The starting design was a 119-residue nanobody (VHH) modelled against the REDY-like protein HapK from Actinomycetes, where it lay across a helical stretch and the neighbouring strands. All structures and binding outcomes were computed, and none were measured.

Target sequence: MLRAVYVRTLKPGVTDEQFIEAWMPPGTTLDSYPARVSISHSLTDERQVISVFEVDIPAEHLADALPGLVHPDSAQRLSEVVESTQLEAVYEEATSFGKPHQSGFVSPPTRS

Starting design: EVQLVESGGGLVQPGGSLTLSCAASGSTFGILVMAWYRQAPGKKRELVAGITSLGRTNYMDSVKGRFTISRDNAKNSVYLQMNSLRAEDTAVYYCAAVQLKPSALTLYWGQGTLVTVSS

Predicted complex (target, then binder):
Amino acid sequence: MLRAVYVRTLKPGVTDEQFIEAWMPPGTTLDSYPARVSISHSLTDERQVISVFEVDIPAEHLADALPGLVHPDSAQRLSEVVESTQLEAVYEEATSFGKPHQSGFVSPPTRS
Amino acid sequence: EVQLVESGGGLVQPGGSLTLSCAASGSTFGILVMAWYRQAPGKKRELVAGITSLGRTNYMDSVKGRFTISRDNAKNSVYLQMNSLRAEDTAVYYCAAVQLKPSALTLYWGQGTLVTVSS
């Protein structure tokens, strides 16, 4: 399990949909995307987001997988919606434990 | 940008050996993996061998035990040692690199180097 982790500040007025569209490969939908992605907003800076891509492949296969994970023009497209990037890293899972993720948590009132 | 330059291709007899080299230059910080691909005429390009920045390797089944991928971090280079070459190994061999960049992971390709295995 690889985790690609990005901490970014979005430009003012950029929506999650606009942000996702910037890196989503052509012809791919949220439902057909070949990895699990979570996008979380900071509780103290509304424009700061963390993106976590969970890709269930060995790191040596990244070159083969990448065209299905990232738009070929994502660098330019992200420059139009991202103000700055504070962290970018790829991690390999060493261990995991604890309670499974819970679906159905009550969404924040500002969600829409 | 990252530039990848392959070298070491050529004509070799069956059972012979050849070493391919790939040198990465330019803004090489954040390269996570480098790999060798090959493409024979009329066939799809296929992964031959890969190596991560931490030195973990993988190989396609038909080359295991015959090919060895290695890296030299000081020279930003990877090598493919090819032994016991067969006619079916004839292809253009391409170096590829995946780099972590501020905007996204980016894939780079070399121009390719021809390997011909013929008696």

Residues are numbered sequentially along each chain, without an antibody numbering scheme. On the helical side, binder V33 and N58 rested against target E60, while V98, L105 and L107 of CDR3 covered target L62, A63 and L66. In the binder's framework, L47 met target H61, and Y37 lay against target A63 and hydrogen-bonded to the backbone of target D64.

On the strand side, binder L32 contacted target V90, L100 lay over target E88 and A89, and R56 formed a salt bridge with target E92. Binder S103 touched target A75 and made a backbone hydrogen bond to target R8.

## Variant 1: K101G

K101G removed the side chain of a CDR3 lysine that only grazed target E88. The variant was predicted to engage the target about as strongly as the starting design, which remained the working design. Glycine kept the same marginal contact, suggesting that the lysine's charge had contributed little despite the nearby acid.

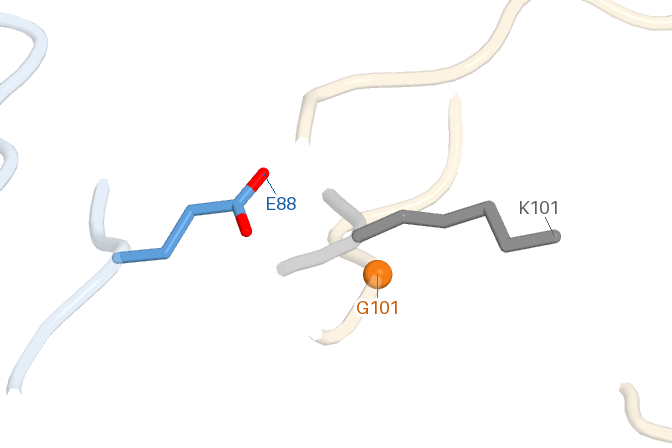
K101G is shown beside target E88, with the old side chain in gray, the new residue in orange and the target in blue. In every panel, a dashed line is a polar contact in that particular model; the description keeps to bonds found in a majority of the models.

## Variant 2: T106K

T106K lengthened a CDR3 residue that brushed target L66 and gave it a positive charge. Predicted binding was preserved, and the change was not kept. Lysine also made only glancing contact with L66, so its charged end could probably remain in solvent.

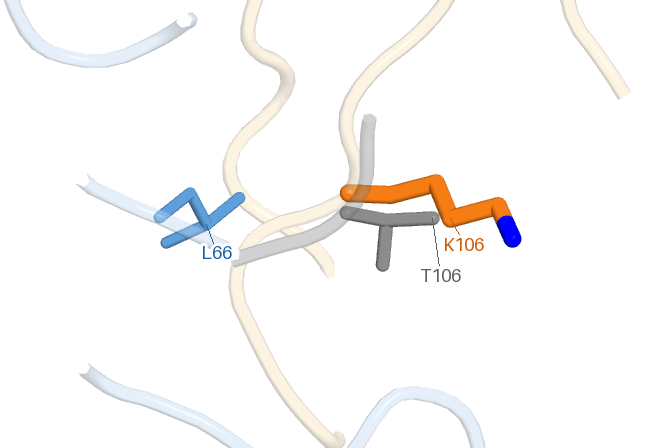
T106K is shown with target L66.

## Variant 3: L32Y

In CDR1, L32Y replaced the leucine that sat against target V90. Modelled binding was reduced, and leucine was retained. The variant could not be placed on the target with confidence, so its contacts were unknown. A larger, more rigid ring may have fitted poorly where two aliphatic side chains had met.

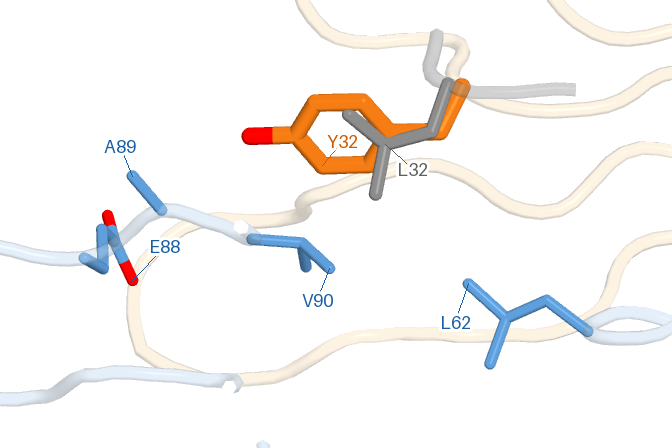
L32Y is shown with target L62, E88, A89 and V90.

## Variant 4: S103A

S103A removed the hydroxyl from the CDR3 serine that contacted target A75 and R8. The variant was expected to bind about as well as the working design and was set aside. Alanine kept both contacts, and binder N58 gained a hydrogen bond to target H61. Because the bond to R8 came from the binder's backbone, the hydroxyl was probably dispensable.

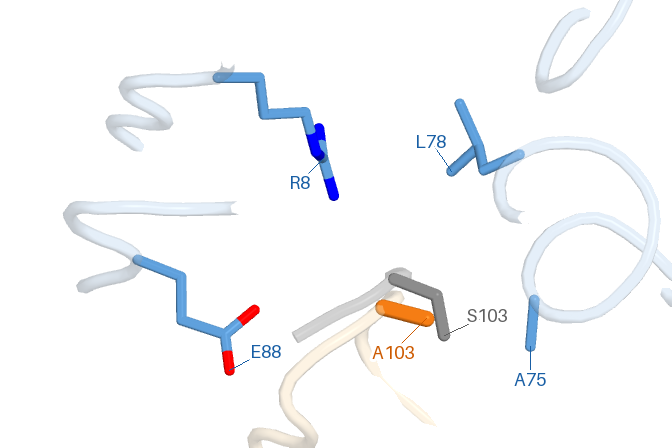
S103A is shown with target R8, A75, L78 and E88.

## Variant 5: V98F

V98F enlarged the CDR3 valine seated against target L62 and A63. Predicted binding diminished, and valine stayed. No reliable binding arrangement emerged. Valine is compact enough to sit close to a helix, whereas phenylalanine, although also hydrophobic, may have held the two surfaces apart.

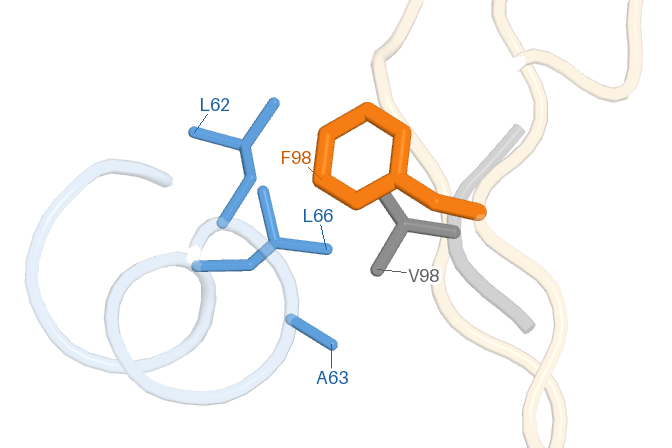
V98F is shown with target L62, A63 and L66.

## Variant 6: T57E

T57E placed an acid at a CDR2 position with no consistent target contact. Computed binding was essentially unchanged, and the change was not adopted. The glutamate likewise found no steady partner, which probably explained why its charge was tolerated. Elsewhere, framework W109 came to rest on target A63.

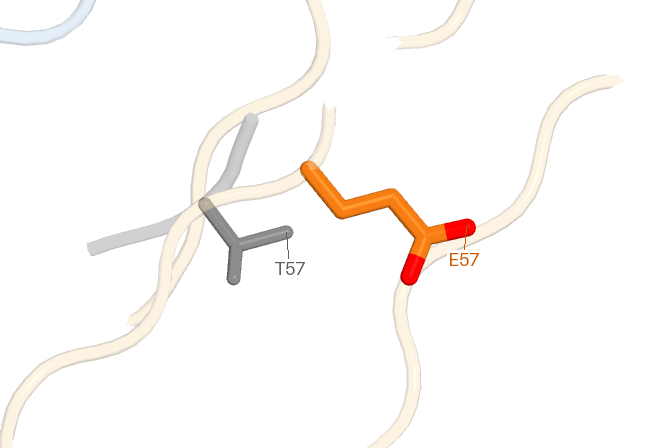
T57E is shown with no target residue near enough to be drawn.

## Variant 7: L100K

L100K introduced a positive charge where a CDR3 leucine lay over target E88 and A89. The variant engaged the target about as strongly as the working design in the prediction, and leucine was kept. Lysine lay along E88 and hydrogen-bonded to its backbone, without forming a salt bridge. That bond may have offset the lost contact with A89.

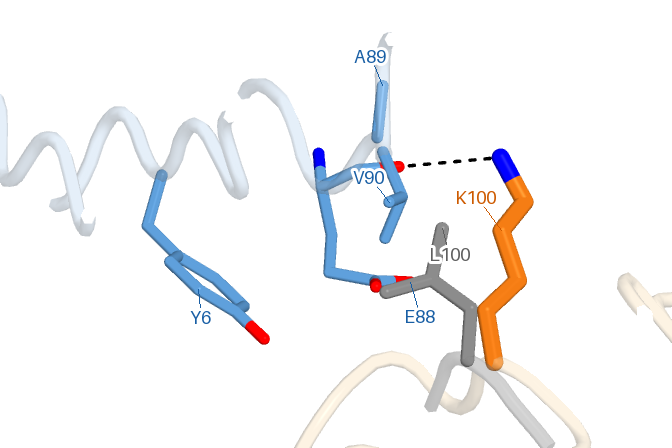
L100K is shown with target Y6, E88, A89 and V90.

## Variant 8: R56F

R56F exchanged the CDR2 arginine paired with target E92 for an uncharged ring. Modelled binding weakened, so arginine was retained. The variant's position on the target was uncertain. Loss of the salt bridge was a likely cause, since phenylalanine offers a carboxylate neither an opposite charge nor a conventional hydrogen bond.

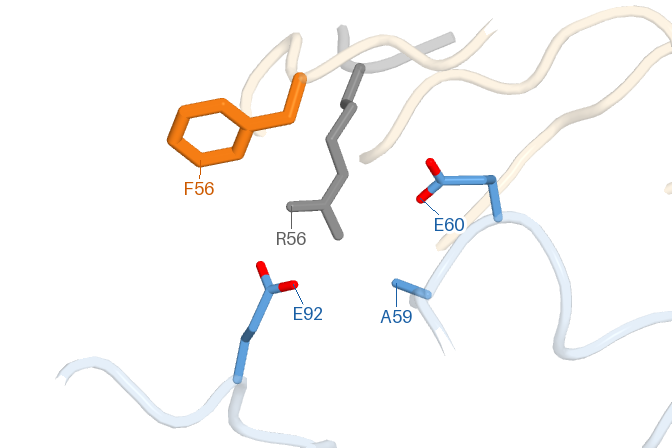
R56F is shown with target A59, E60 and E92.

## Variant 9: T57L

T57L put a hydrophobic side chain in place of the CDR2 threonine that lacked a steady partner. Predicted binding stayed about level, and the working design stood. Leucine only skimmed target E60. Together with T57E, this suggested that the position was too peripheral for its chemistry to matter much.

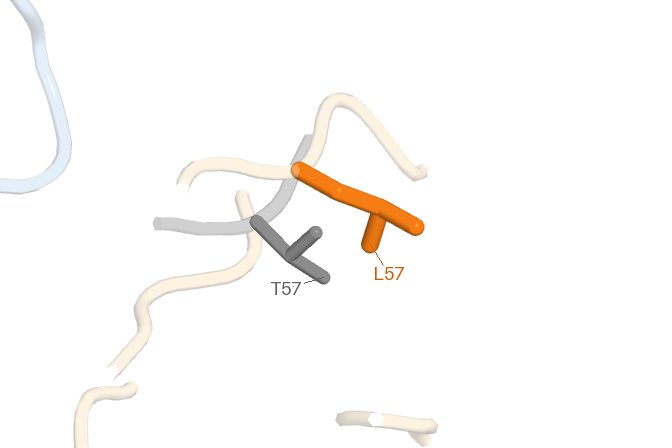
T57L is shown without target residues, none being close enough to draw.

## Variant 10: N58Y

N58Y replaced the CDR2 asparagine lying against target E60. The variant was predicted to bind about as strongly as the working design and was not carried forward. Tyrosine kept the E60 contact, and binder Y37 gained a hydrogen bond to target D64. The position apparently had room for either a small amide or an aromatic ring.

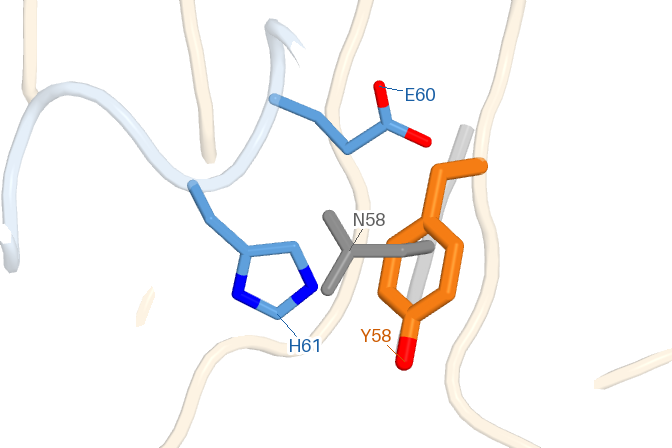
N58Y is shown with target E60 and H61.

## Variant 11: A104G

A104G removed a CDR3 methyl group from a residue that lightly touched target V70 and S74. Predicted binding was greatly enhanced, and this variant became the working design.

Glycine instead grazed target Y6 and R8. Binder P102 settled against target T85, while binder S103 lost its backbone hydrogen bond to target R8. Since glycine itself touched so little, the benefit probably came from the loop's shape: glycine permits backbone angles unfavourable to alanine and may have let CDR3 fit the strands more closely.

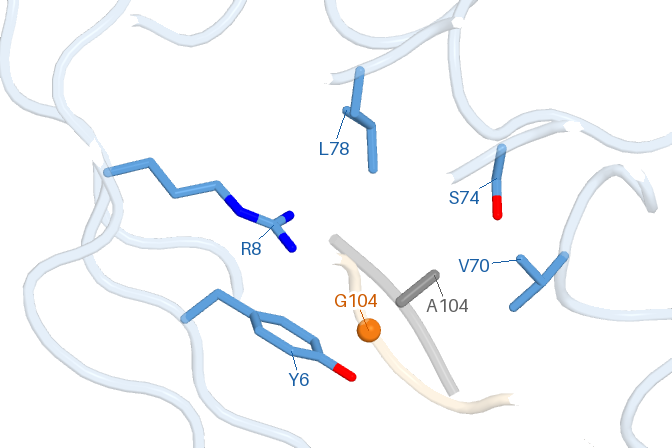
A104G is shown with target Y6, R8, V70, S74 and L78.

## Variant 12: T52I

With G104 in place, T52I altered a CDR2 threonine in marginal contact with target A59. Computed binding improved, and the change was carried forward. Isoleucine lay against target E60. Like threonine it branches near the backbone, but its larger nonpolar surface may have better covered the hydrocarbon portion of the glutamate.

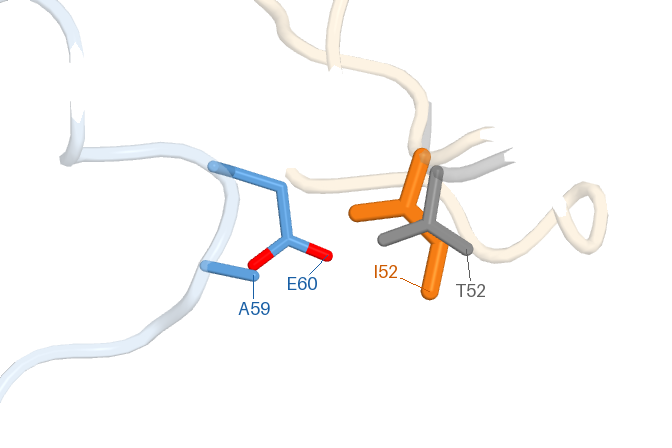
T52I is shown with target A59 and E60.

## Variant 13: K101Y

K101Y substituted an aromatic ring for the CDR3 lysine at the edge of target E88. The variant was predicted to engage the target far less strongly than the working design, and lysine stayed.

Tyrosine still scarcely reached E88, but the neighbouring contacts shifted. Binder P102 lost the backbone hydrogen bonds it had by then formed to target R8 and T85, and binder L100 left target Y6. Binder G104 gained a backbone hydrogen bond to target E88. Glycine had been tolerated at position 101, albeit in the starting loop, so disturbance by the ring seemed a likelier cause than loss of charge.

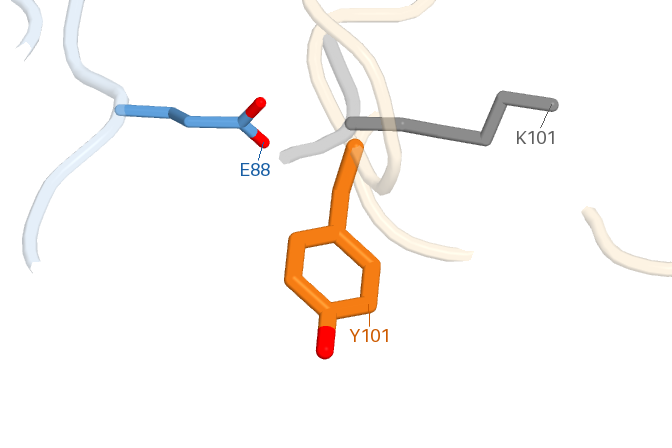
K101Y is shown with target E88.

## Variant 14: L107A

L107A shortened a CDR3 leucine that rested on target A63 and P67 in the working design. Modelled binding strengthened, and the change joined A104G and T52I.

Alanine kept only the A63 contact. Elsewhere, binder Y37 gained a hydrogen bond to the backbone of target E60, V98 reached target L66, and L105 reached target V90, although binder I52 no longer pressed against target E60. The smaller side chain may have allowed the surrounding interface to seat more closely.

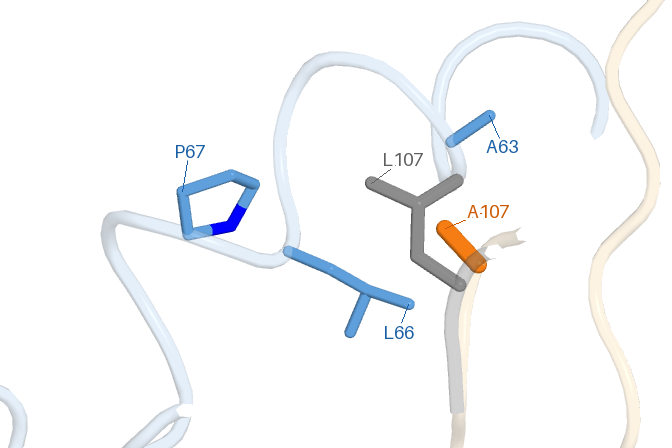
L107A is shown with target A63, L66 and P67.

## Variant 15: G30S

G30S added a small polar side chain at a CDR1 position with no persistent target contact. Expected binding was about the same, and glycine was kept. Serine also made no steady contact, consistent with a position outside the interface.

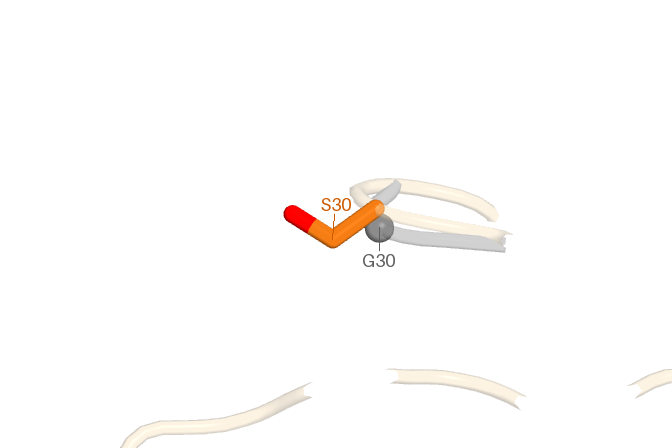
G30S is shown with no target residue close enough to appear.

## Variant 16: P102N

P102N replaced the CDR3 proline that lay against target T85 and E88 and made backbone hydrogen bonds to target R8 and T85. The variant was predicted to bind less strongly than the working design, and proline was retained. Asparagine lost both bonds and merely brushed target A75 and E88. Binder L100 also left target V90, while binder V33 gained contact with target A59. Proline's ring had probably held the backbone in a shape suited to the strands.

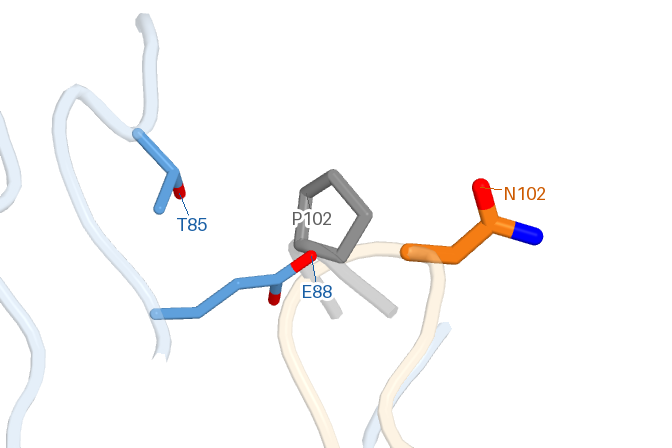
P102N is shown with target T85 and E88.

## The best design and what the target favoured

The best design combined T52I, A104G and L107A. It had a confidently modelled interface and was predicted to bind far better than the start.

Final sequence: EVQLVESGGGLVQPGGSLTLSCAASGSTFGILVMAWYRQAPGKKRELVAGIISLGRTNYMDSVKGRFTISRDNAKNSVYLQMNSLRAEDTAVYYCAAVQLKPSGLTAYWGQGTLVTVSS

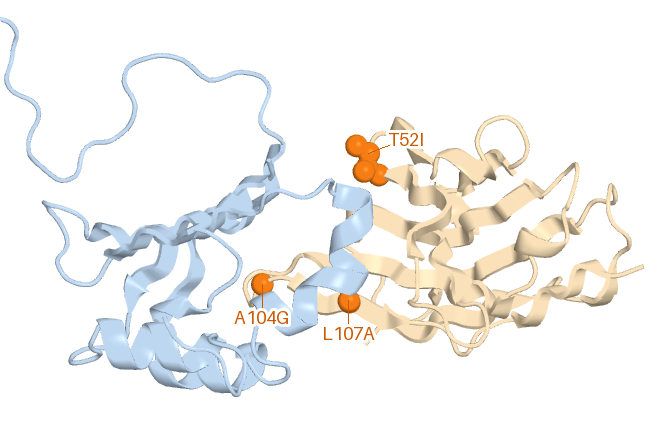
The whole complex is shown with the target in pale blue, the binder in pale orange and the changes T52I, A104G and L107A as orange spheres.

At target L62, A63 and L66, the predictions favoured compact nonpolar side chains: valine over phenylalanine at binder position 98, and alanine over leucine at 107. Binder L105 and framework Y37 and W109 completed this patch, although they were never varied. Nearby, isoleucine was preferred to threonine at binder position 52, but its contact did not persist after L107A.

Along the strands, the predictions favoured leucine at binder position 32 against target V90, and a CDR3 combining rigid P102 with flexible G104, its backbone bonded to target R8 and T85. Binder L100 spanned target Y6, E88, A89 and V90, though lysine had served about as well in the starting loop.

The target's acids were met by arginines. Binder R56 paired with target E60 and E92, and framework R45, which was not varied, paired with target D64. Adding charge at the peripheral binder positions 57 and 106 brought no predicted benefit.

Overall, the predictions favoured keeping R56 and P102 and avoiding aromatic bulk at binder positions 32, 98 and 101. A close fit and a suitable loop shape appeared to matter more than larger side chains.